Side-chain changes in an antibody Fv against a DUF4440 domain-containing protein

The target was a DUF4440 domain-containing protein: MTTPQDAIAARRKLTNKLIAAKDAARLRPFFDPRITLIAGDGSLLLGAEDVLAAFAGQFADKGFVAYVRTTEDITLDAEGARAAERGRWVGTWKDAAEQSGTYLATWKKVTGQWVIENELFVTLA

The starting Fv, with heavy (H:) and light (L:) chains each numbered sequentially, was: VH: EVQLVQSGAEVKKPGASVKVSCKASGYTSDDYPYHWVRQAPGQGLEWIGYISPDEGTTTYRRKFQGRVTMTADTSTSTVYMELSSLRSEDTAVYYCARGDDETLHFAYWGQGTLVTVSS VL: DVQVTQSPSSLSASVGDRVTITCRSSQSKKEAPYRGYLSWYLHKPGKAPQLLIYEVSNRFSGVPDRFSGSGSGTDFTLTISSLQPEDFATYYCQQLLSRSATFGQGTKVEIK

Predicted starting complex, target first:
């Protein structure tokens, strides 16, 4: 008996796990193939291939530990097919100051599974 | 790596019901929807519906609404499809399918279950 | 409901030929966000279907590089650059939506 909000939040938590494990390949089914992502430094990434390549590049940094995204709010459309997520993120590196900020995301349901359609990250600290 | 193993062939009379099982073997999580697809003799692939074990939700193609029921037993990693009020045109090979760690498209398929409806 | 139409319904070809199969996914504006969820399958009698191409153009693991997929708008193409004996089969495209998955009617590729 999982609500759509709980399902989306659970998928967000799974992405945190995969990022901590540095498993870029397993992130693919979480992203719409035509995802639009604006990274915290303002970089625009178009499509799942570019997003996955950016994660793989980040994971190659030996000092990188993890990004953790924490859901604060999820709002569904009337039909339960689309959702808006708002949250906060923290990035952690060995021997360096962490970074943090906020994010917005949109999700859509594809044959019963929630995938991330768009994301916008803002670095605030 | 996941393998989907389906129950064996069935012969049924018109008006009966059939329940086909699909067991996932190998290591898997239960957050993947399972789809059912059939192919009648001389016909193309026909999608029936899915079950999303995580949300406990099902969706059926309108053609099958009211005759099909899909269920899941997460403790055994098994999903079921039951088709009732069988007719001769329901004779087909029935497949279960799901996505993998790479895509939501149907990367894994069961071996198929022949259901024959005859008098 | 989305309409998924393949062309041609069948074709005859020789080993070594370049084969092109097209798929048109008729979608409303409401369904346009799902255009990237188009896949191609190979199906032989007595065997389960096999995924070839997912998300328009990505070759699934283990699929030979002679298979490629492309798409623009609602029109999609599977190309086999040099047909091999094991490629004689029926090919299906498939569109995923929010709560449905629709197969094309199939294209049978037969030996000339």

All structures and changes in binding described here were predicted by computation, and none was measured.

The first trial, H:Asp54Gln in CDR-H2, scored above the starting design. Both residues hydrogen-bonded to target Thr2 through their backbone. The mutation removed a negative charge and lengthened the side chain, but the unchanged contact did not explain the gain. This variant became the baseline, the best design so far, on which further mutations were made.

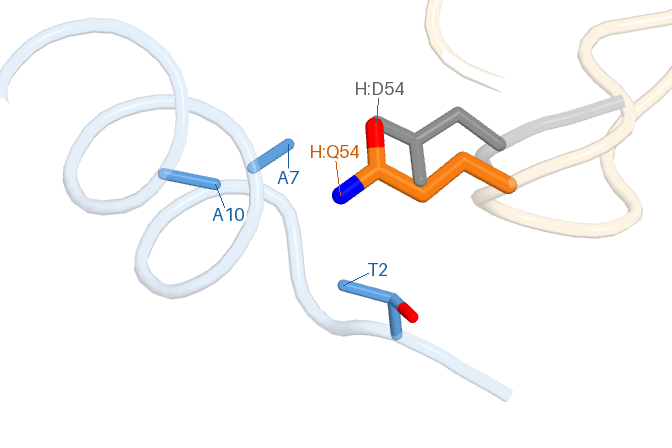
H:Asp54Gln near target Thr2, Ala7 and Ala10, with the old side chain gray, the new one orange and the target residues blue. The close-ups each come from a single predicted structure, whose polar contacts are dashed; the description keeps to bonds found in a majority of the models.

The second trial, H:Glu55Tyr/H:Asp100Leu, gave a large predicted loss. In the baseline, H:Glu55 of CDR-H2 lay against target Ala7 and formed a salt bridge with target Lys109, while H:Asp100 of CDR-H3 only grazed target Pro29. The variant could not be placed reliably on the target. Losing the salt bridge was a plausible cause, although the two mutations were not separated, and neither was kept.

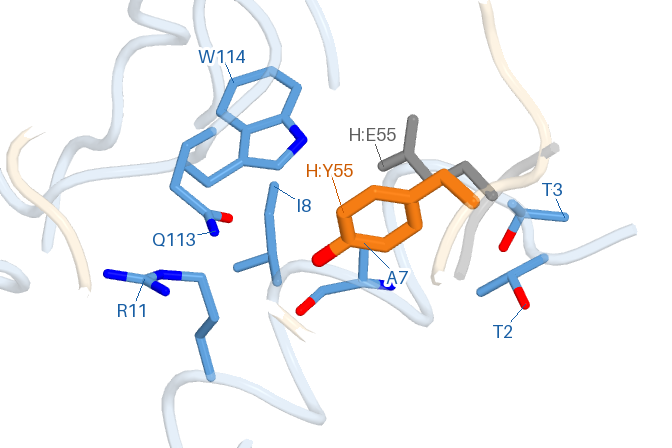
H:Glu55Tyr laid onto the baseline pose, near target Ala7, Arg11 and Trp114.

With L:Pro33Leu/L:Tyr54Ile, the third trial scored about level with the baseline. In CDR-L1, leucine preserved the backbone hydrogen bond to target Lys108 and added packing against target Arg82. In the framework, isoleucine gave up the tyrosine's faint contact with target Arg28. The effects may have been small or may have cancelled, and the baseline stood.

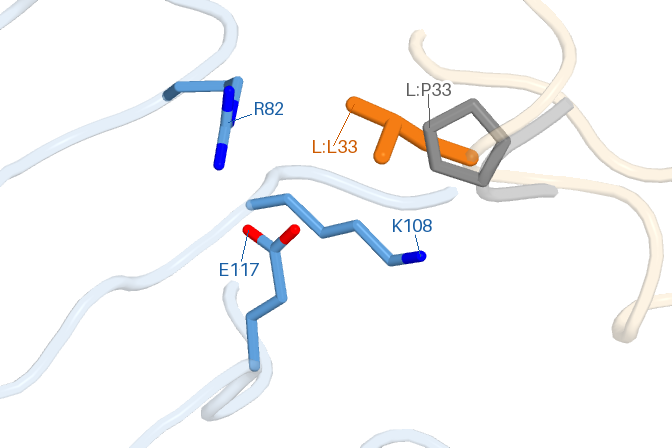
L:Pro33Leu with target Arg82, Lys108 and Glu117.

In the fourth trial, L:Ser98Tyr made the Fv far less likely to bind, by the model. This CDR-L3 serine had paired backbone to backbone with target Thr111 and Gly112, and the variant had no dependable pose. Such hydrogen bonds require the loops to approach closely, which probably left little room for an aromatic ring. Serine was retained.

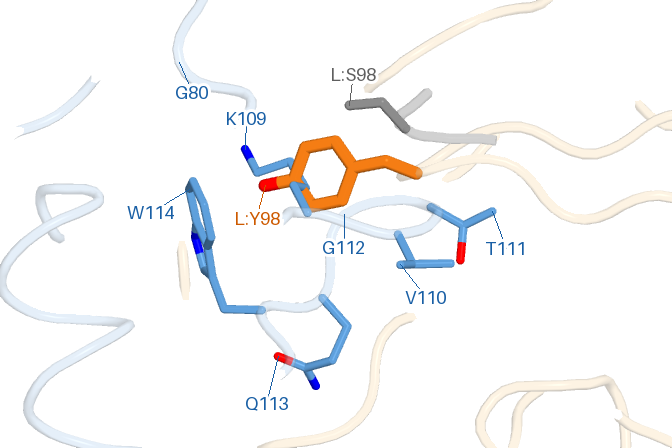
L:Ser98Tyr laid onto the baseline pose, beside target Gly80 and Lys109 through Trp114.

The fifth trial, L:Ser100Gln in the same loop, scored far below the baseline and was discarded. The serine had only brushed target Thr111, yet with glutamine the model found no convincing placement for the Fv. So marginal a contact did not account for the size of the loss.

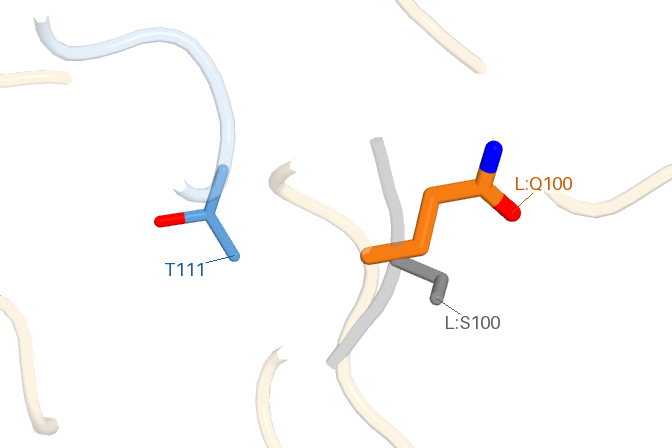
L:Ser100Gln laid onto the baseline pose, next to target Thr111.

H:Asp101Thr/L:Arg99Gly, the sixth trial, left predicted binding about the same. Threonine in CDR-H3 still rested against target Arg26 but could not form the aspartate's salt bridge. Glycine in CDR-L3 lost a hydrogen bond to the backbone of target Glu79, while removing a positive charge from beside target Lys109, whose backbone gained a hydrogen bond from L:Ser98. Relief of repulsion may have offset the lost attractions. Neither mutation was carried forward.

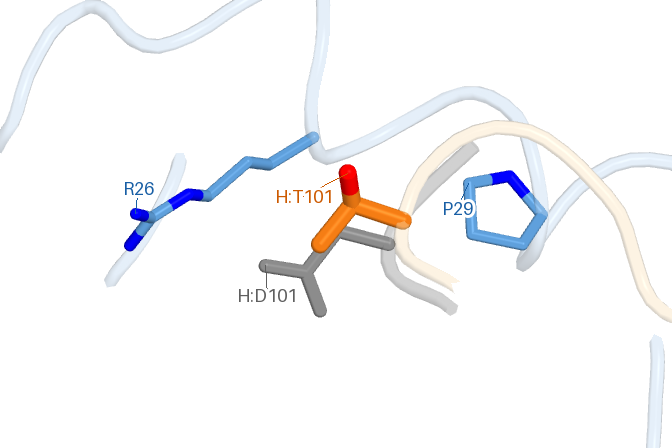
H:Asp101Thr with target Arg26 and Pro29.

The seventh trial combined H:Pro33Val/L:Gly36Asp, and the modelled interface improved. In CDR-H1, proline had packed against target Gln113, whereas valine covered Gly112 as well. In CDR-L1, glycine had scarcely reached target Pro33, whereas aspartate lay against target Arg34 and formed a salt bridge with it. Elsewhere, L:Tyr37 gained packing on target Lys108 and L:Ser98 a hydrogen bond to the backbone of target Lys109, though L:Glu55 lost a salt bridge with target Arg28. Either the wider packing or the new charge pair could have been responsible, and both mutations entered the baseline.

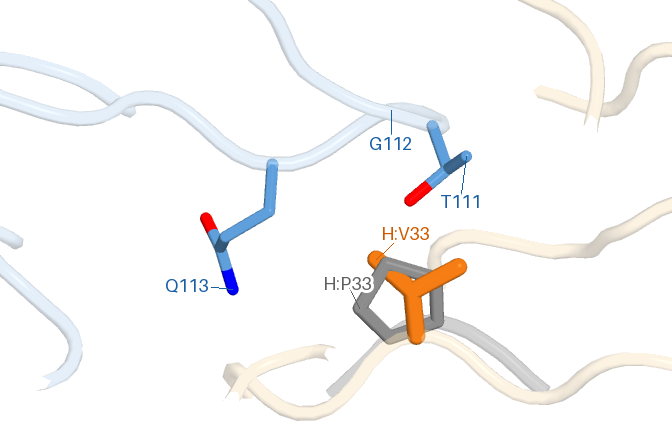
H:Pro33Val with target Thr111, Gly112 and Gln113.

In the eighth trial, H:Glu55Ile/H:Asp101Tyr, the modelled interface deteriorated sharply. H:Glu55 had engaged target Ala7, Lys109 and Trp114, and H:Asp101 had paired with target Arg26. Neither replacement held a steady contact, and the Fv shifted on the target, losing other interactions too. Because threonine had been tolerated at H:101 and both variants lacking H:Glu55 had fared badly, the glutamate seemed the more important residue, although the bulk of H:Tyr101 could also have mattered. The pair was dropped.

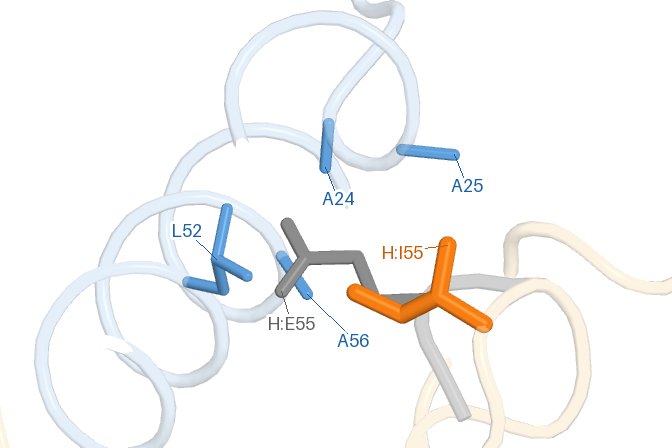
H:Glu55Ile, with the baseline Fv laid onto the variant's pose, near target Ala24, Ala25, Leu52 and Ala56.

The ninth trial, L:Arg99Asn, produced no clear predicted change and was not adopted. Asparagine only skimmed target Lys109 and Thr111, shedding both the arginine's hydrogen bond to the backbone of target Glu79 and its like charge near Lys109. H:Tyr50 also lost a hydrogen bond to target Gly112, and H:Leu104 its packing on target Gln113. Together with the earlier glycine variant, this suggested that the arginine offered little net benefit.

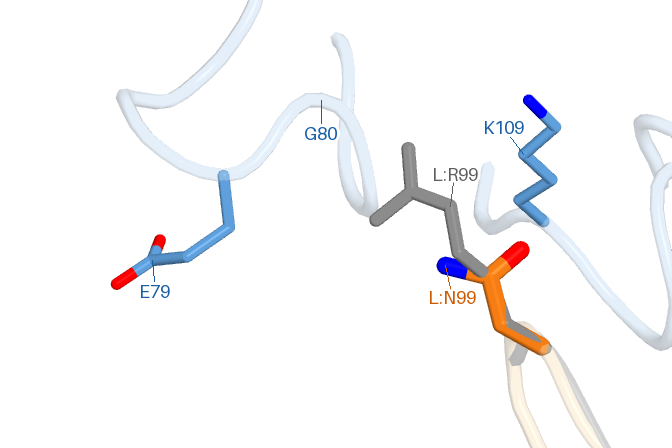
L:Arg99Asn with target Glu79, Gly80 and Lys109.

H:Glu102Val/L:Ser100His, in the tenth trial, was about as likely to bind as the baseline, by the model. Valine in CDR-H3 stayed at the fringe of target Arg28 and Pro29, as glutamate had. The histidine and L:Leu97 each gained a backbone hydrogen bond to target Thr111, while contacts from other residues to target Lys108, Lys109 and Gly112 were lost. Since histidine was accommodated at L:100, size alone was unlikely to explain the earlier result with glutamine. The baseline was unchanged.

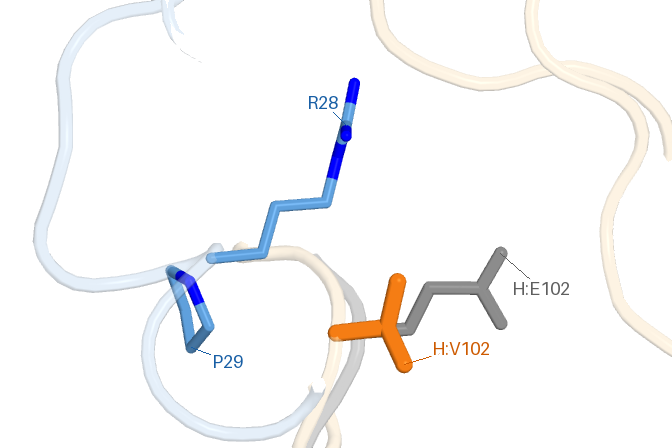
H:Glu102Val with target Arg28 and Pro29.

The eleventh trial, H:Asp31Val/L:Asp36Gly, brought a predicted loss. H:Asp31 in CDR-H1 had formed a salt bridge with target Arg11, packed against Leu14 and made a backbone hydrogen bond to Gln113; valine kept only a glancing contact with Gln113. Restoring glycine at L:36 removed the salt bridge with target Arg34. L:Tyr37 also lost its packing on target Lys108, although L:Glu55 regained its pairing with target Arg28. The result suggested that acids suited the sites facing Arg11 and Arg34, without showing which mattered more, and both aspartates stayed.

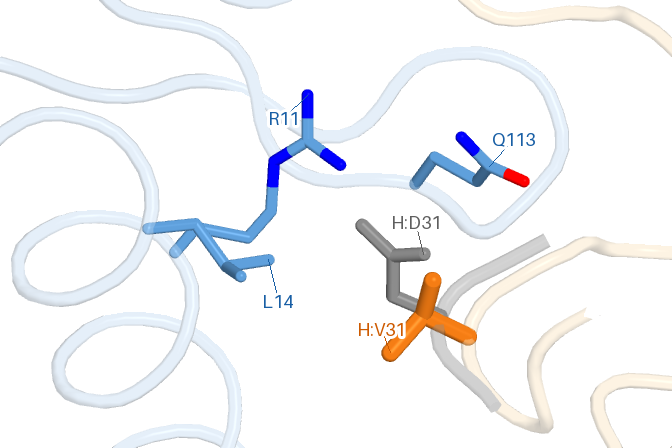
H:Asp31Val with target Arg11, Leu14 and Gln113.

In the twelfth trial, H:Glu102Leu/H:Leu104Ile in CDR-H3 scored on a par with the baseline. H:Leu102 made a new nonpolar contact with target Ala25, and H:Ile104 met target Val110 and Gln113 just as leucine had. L:Arg99 gained a hydrogen bond to the backbone of target Gly80, while H:Tyr50 lost its own to target Gly112. These exchanges brought no evident advantage, and the variant was set aside.

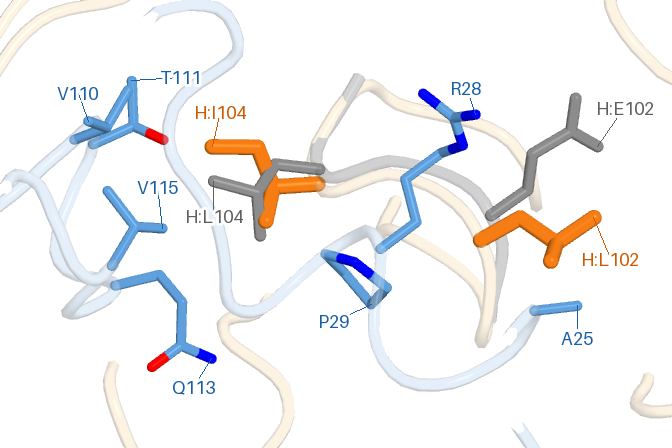
H:Glu102Leu/H:Leu104Ile with target Ala25, Pro29, Val110, Gln113 and Val115.

The thirteenth trial, H:Leu104Ile/L:Asn58Arg, yielded a predicted gain. This time isoleucine kept target Val110 but exchanged Gln113 for Pro29 and Val115, a more hydrophobic setting for its branched side chain. In CDR-L2, asparagine had hardly reached target Arg28 and Glu49, whereas arginine formed a salt bridge with Glu49 at the price of approaching the positive Arg28. Hydrogen bonds elsewhere were gained to target Thr2 and Gly80 and lost to Gly112 and Trp114. Both mutations joined the baseline.

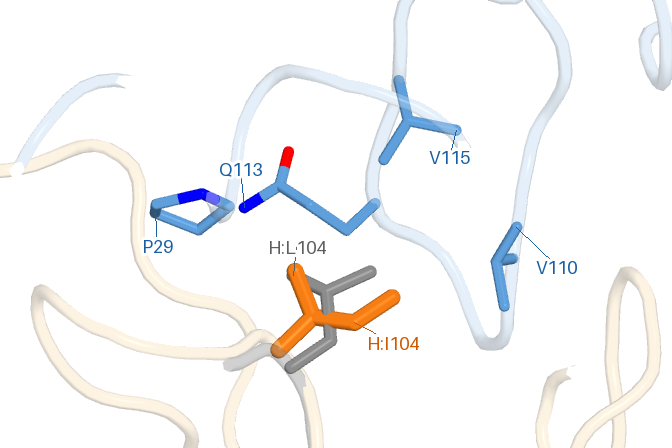
H:Leu104Ile with target Pro29, Val110, Gln113 and Val115.

The fourteenth trial, the reversion L:Arg58Asn, made little difference to predicted binding. The salt bridge with target Glu49 disappeared along with the like charge near target Arg28, and L:Leu97 and L:Ser100 gained backbone hydrogen bonds to target Thr111. Attraction and repulsion at L:58 may have roughly balanced. This pointed to H:Ile104 as the likelier source of the preceding gain, though it had shown no benefit alongside H:Leu102. The baseline kept its arginine.

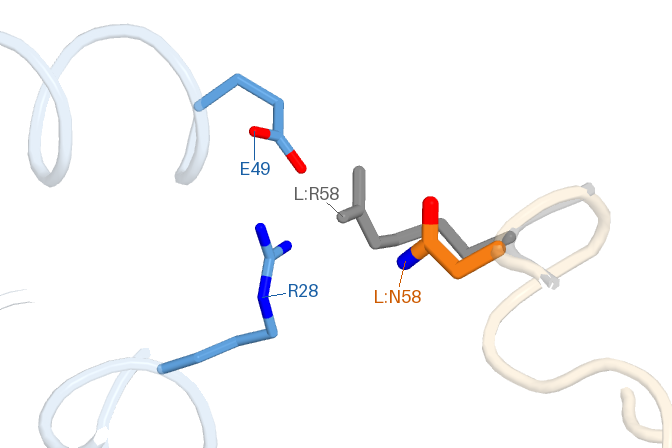
L:Arg58Asn with target Arg28 and Glu49.

The best design overall was that of the thirteenth trial, carrying H:Pro33Val/H:Asp54Gln/H:Leu104Ile/L:Gly36Asp/L:Asn58Arg. It scored far above the starting Fv, and its interface was modelled with confidence.

Its sequence was: VH: EVQLVQSGAEVKKPGASVKVSCKASGYTSDDYVYHWVRQAPGQGLEWIGYISPQEGTTTYRRKFQGRVTMTADTSTSTVYMELSSLRSEDTAVYYCARGDDETIHFAYWGQGTLVTVSS VL: DVQVTQSPSSLSASVGDRVTITCRSSQSKKEAPYRDYLSWYLHKPGKAPQLLIYEVSRRFSGVPDRFSGSGSGTDFTLTISSLQPEDFATYYCQQLLSRSATFGQGTKVEIK

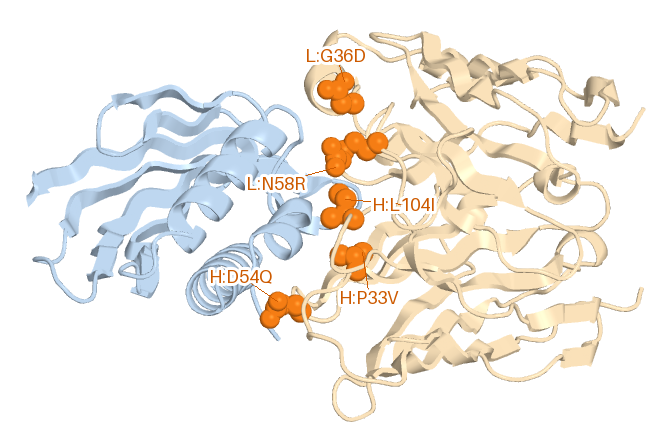
The whole final complex, with the target pale blue, the Fv pale orange and the side chains that differ from the start shown as orange spheres.

Taken together, the predictions favored a binder that closely gripped the target segment from Lys108 to Val115. L:Leu97 and L:Ser98 paired with its backbone, while L:Tyr34, L:Tyr37, L:Leu96, H:His35 and H:Tyr50 packed around it. Branched nonpolar side chains suited H:33 and H:104, with valine against target Gly112 and Gln113 and isoleucine against target Pro29, Val110 and Val115. Around this center, the model favored acids facing the target's basic residues: H:Asp31 at Arg11, H:Glu55 at Lys109 and L:Asp36 at Arg34. Most of these preferences rested on paired mutations, whereas glutamine was favored over aspartate at H:54 on its own.

Arginines at L:58 and L:99, each close to a positive target residue, appeared to add little, as did nonpolar residues at H:102. The changes to avoid, by the model, were tyrosine at L:98, glutamine at L:100 and the combinations that removed H:Glu55 or both H:Asp31 and L:Asp36.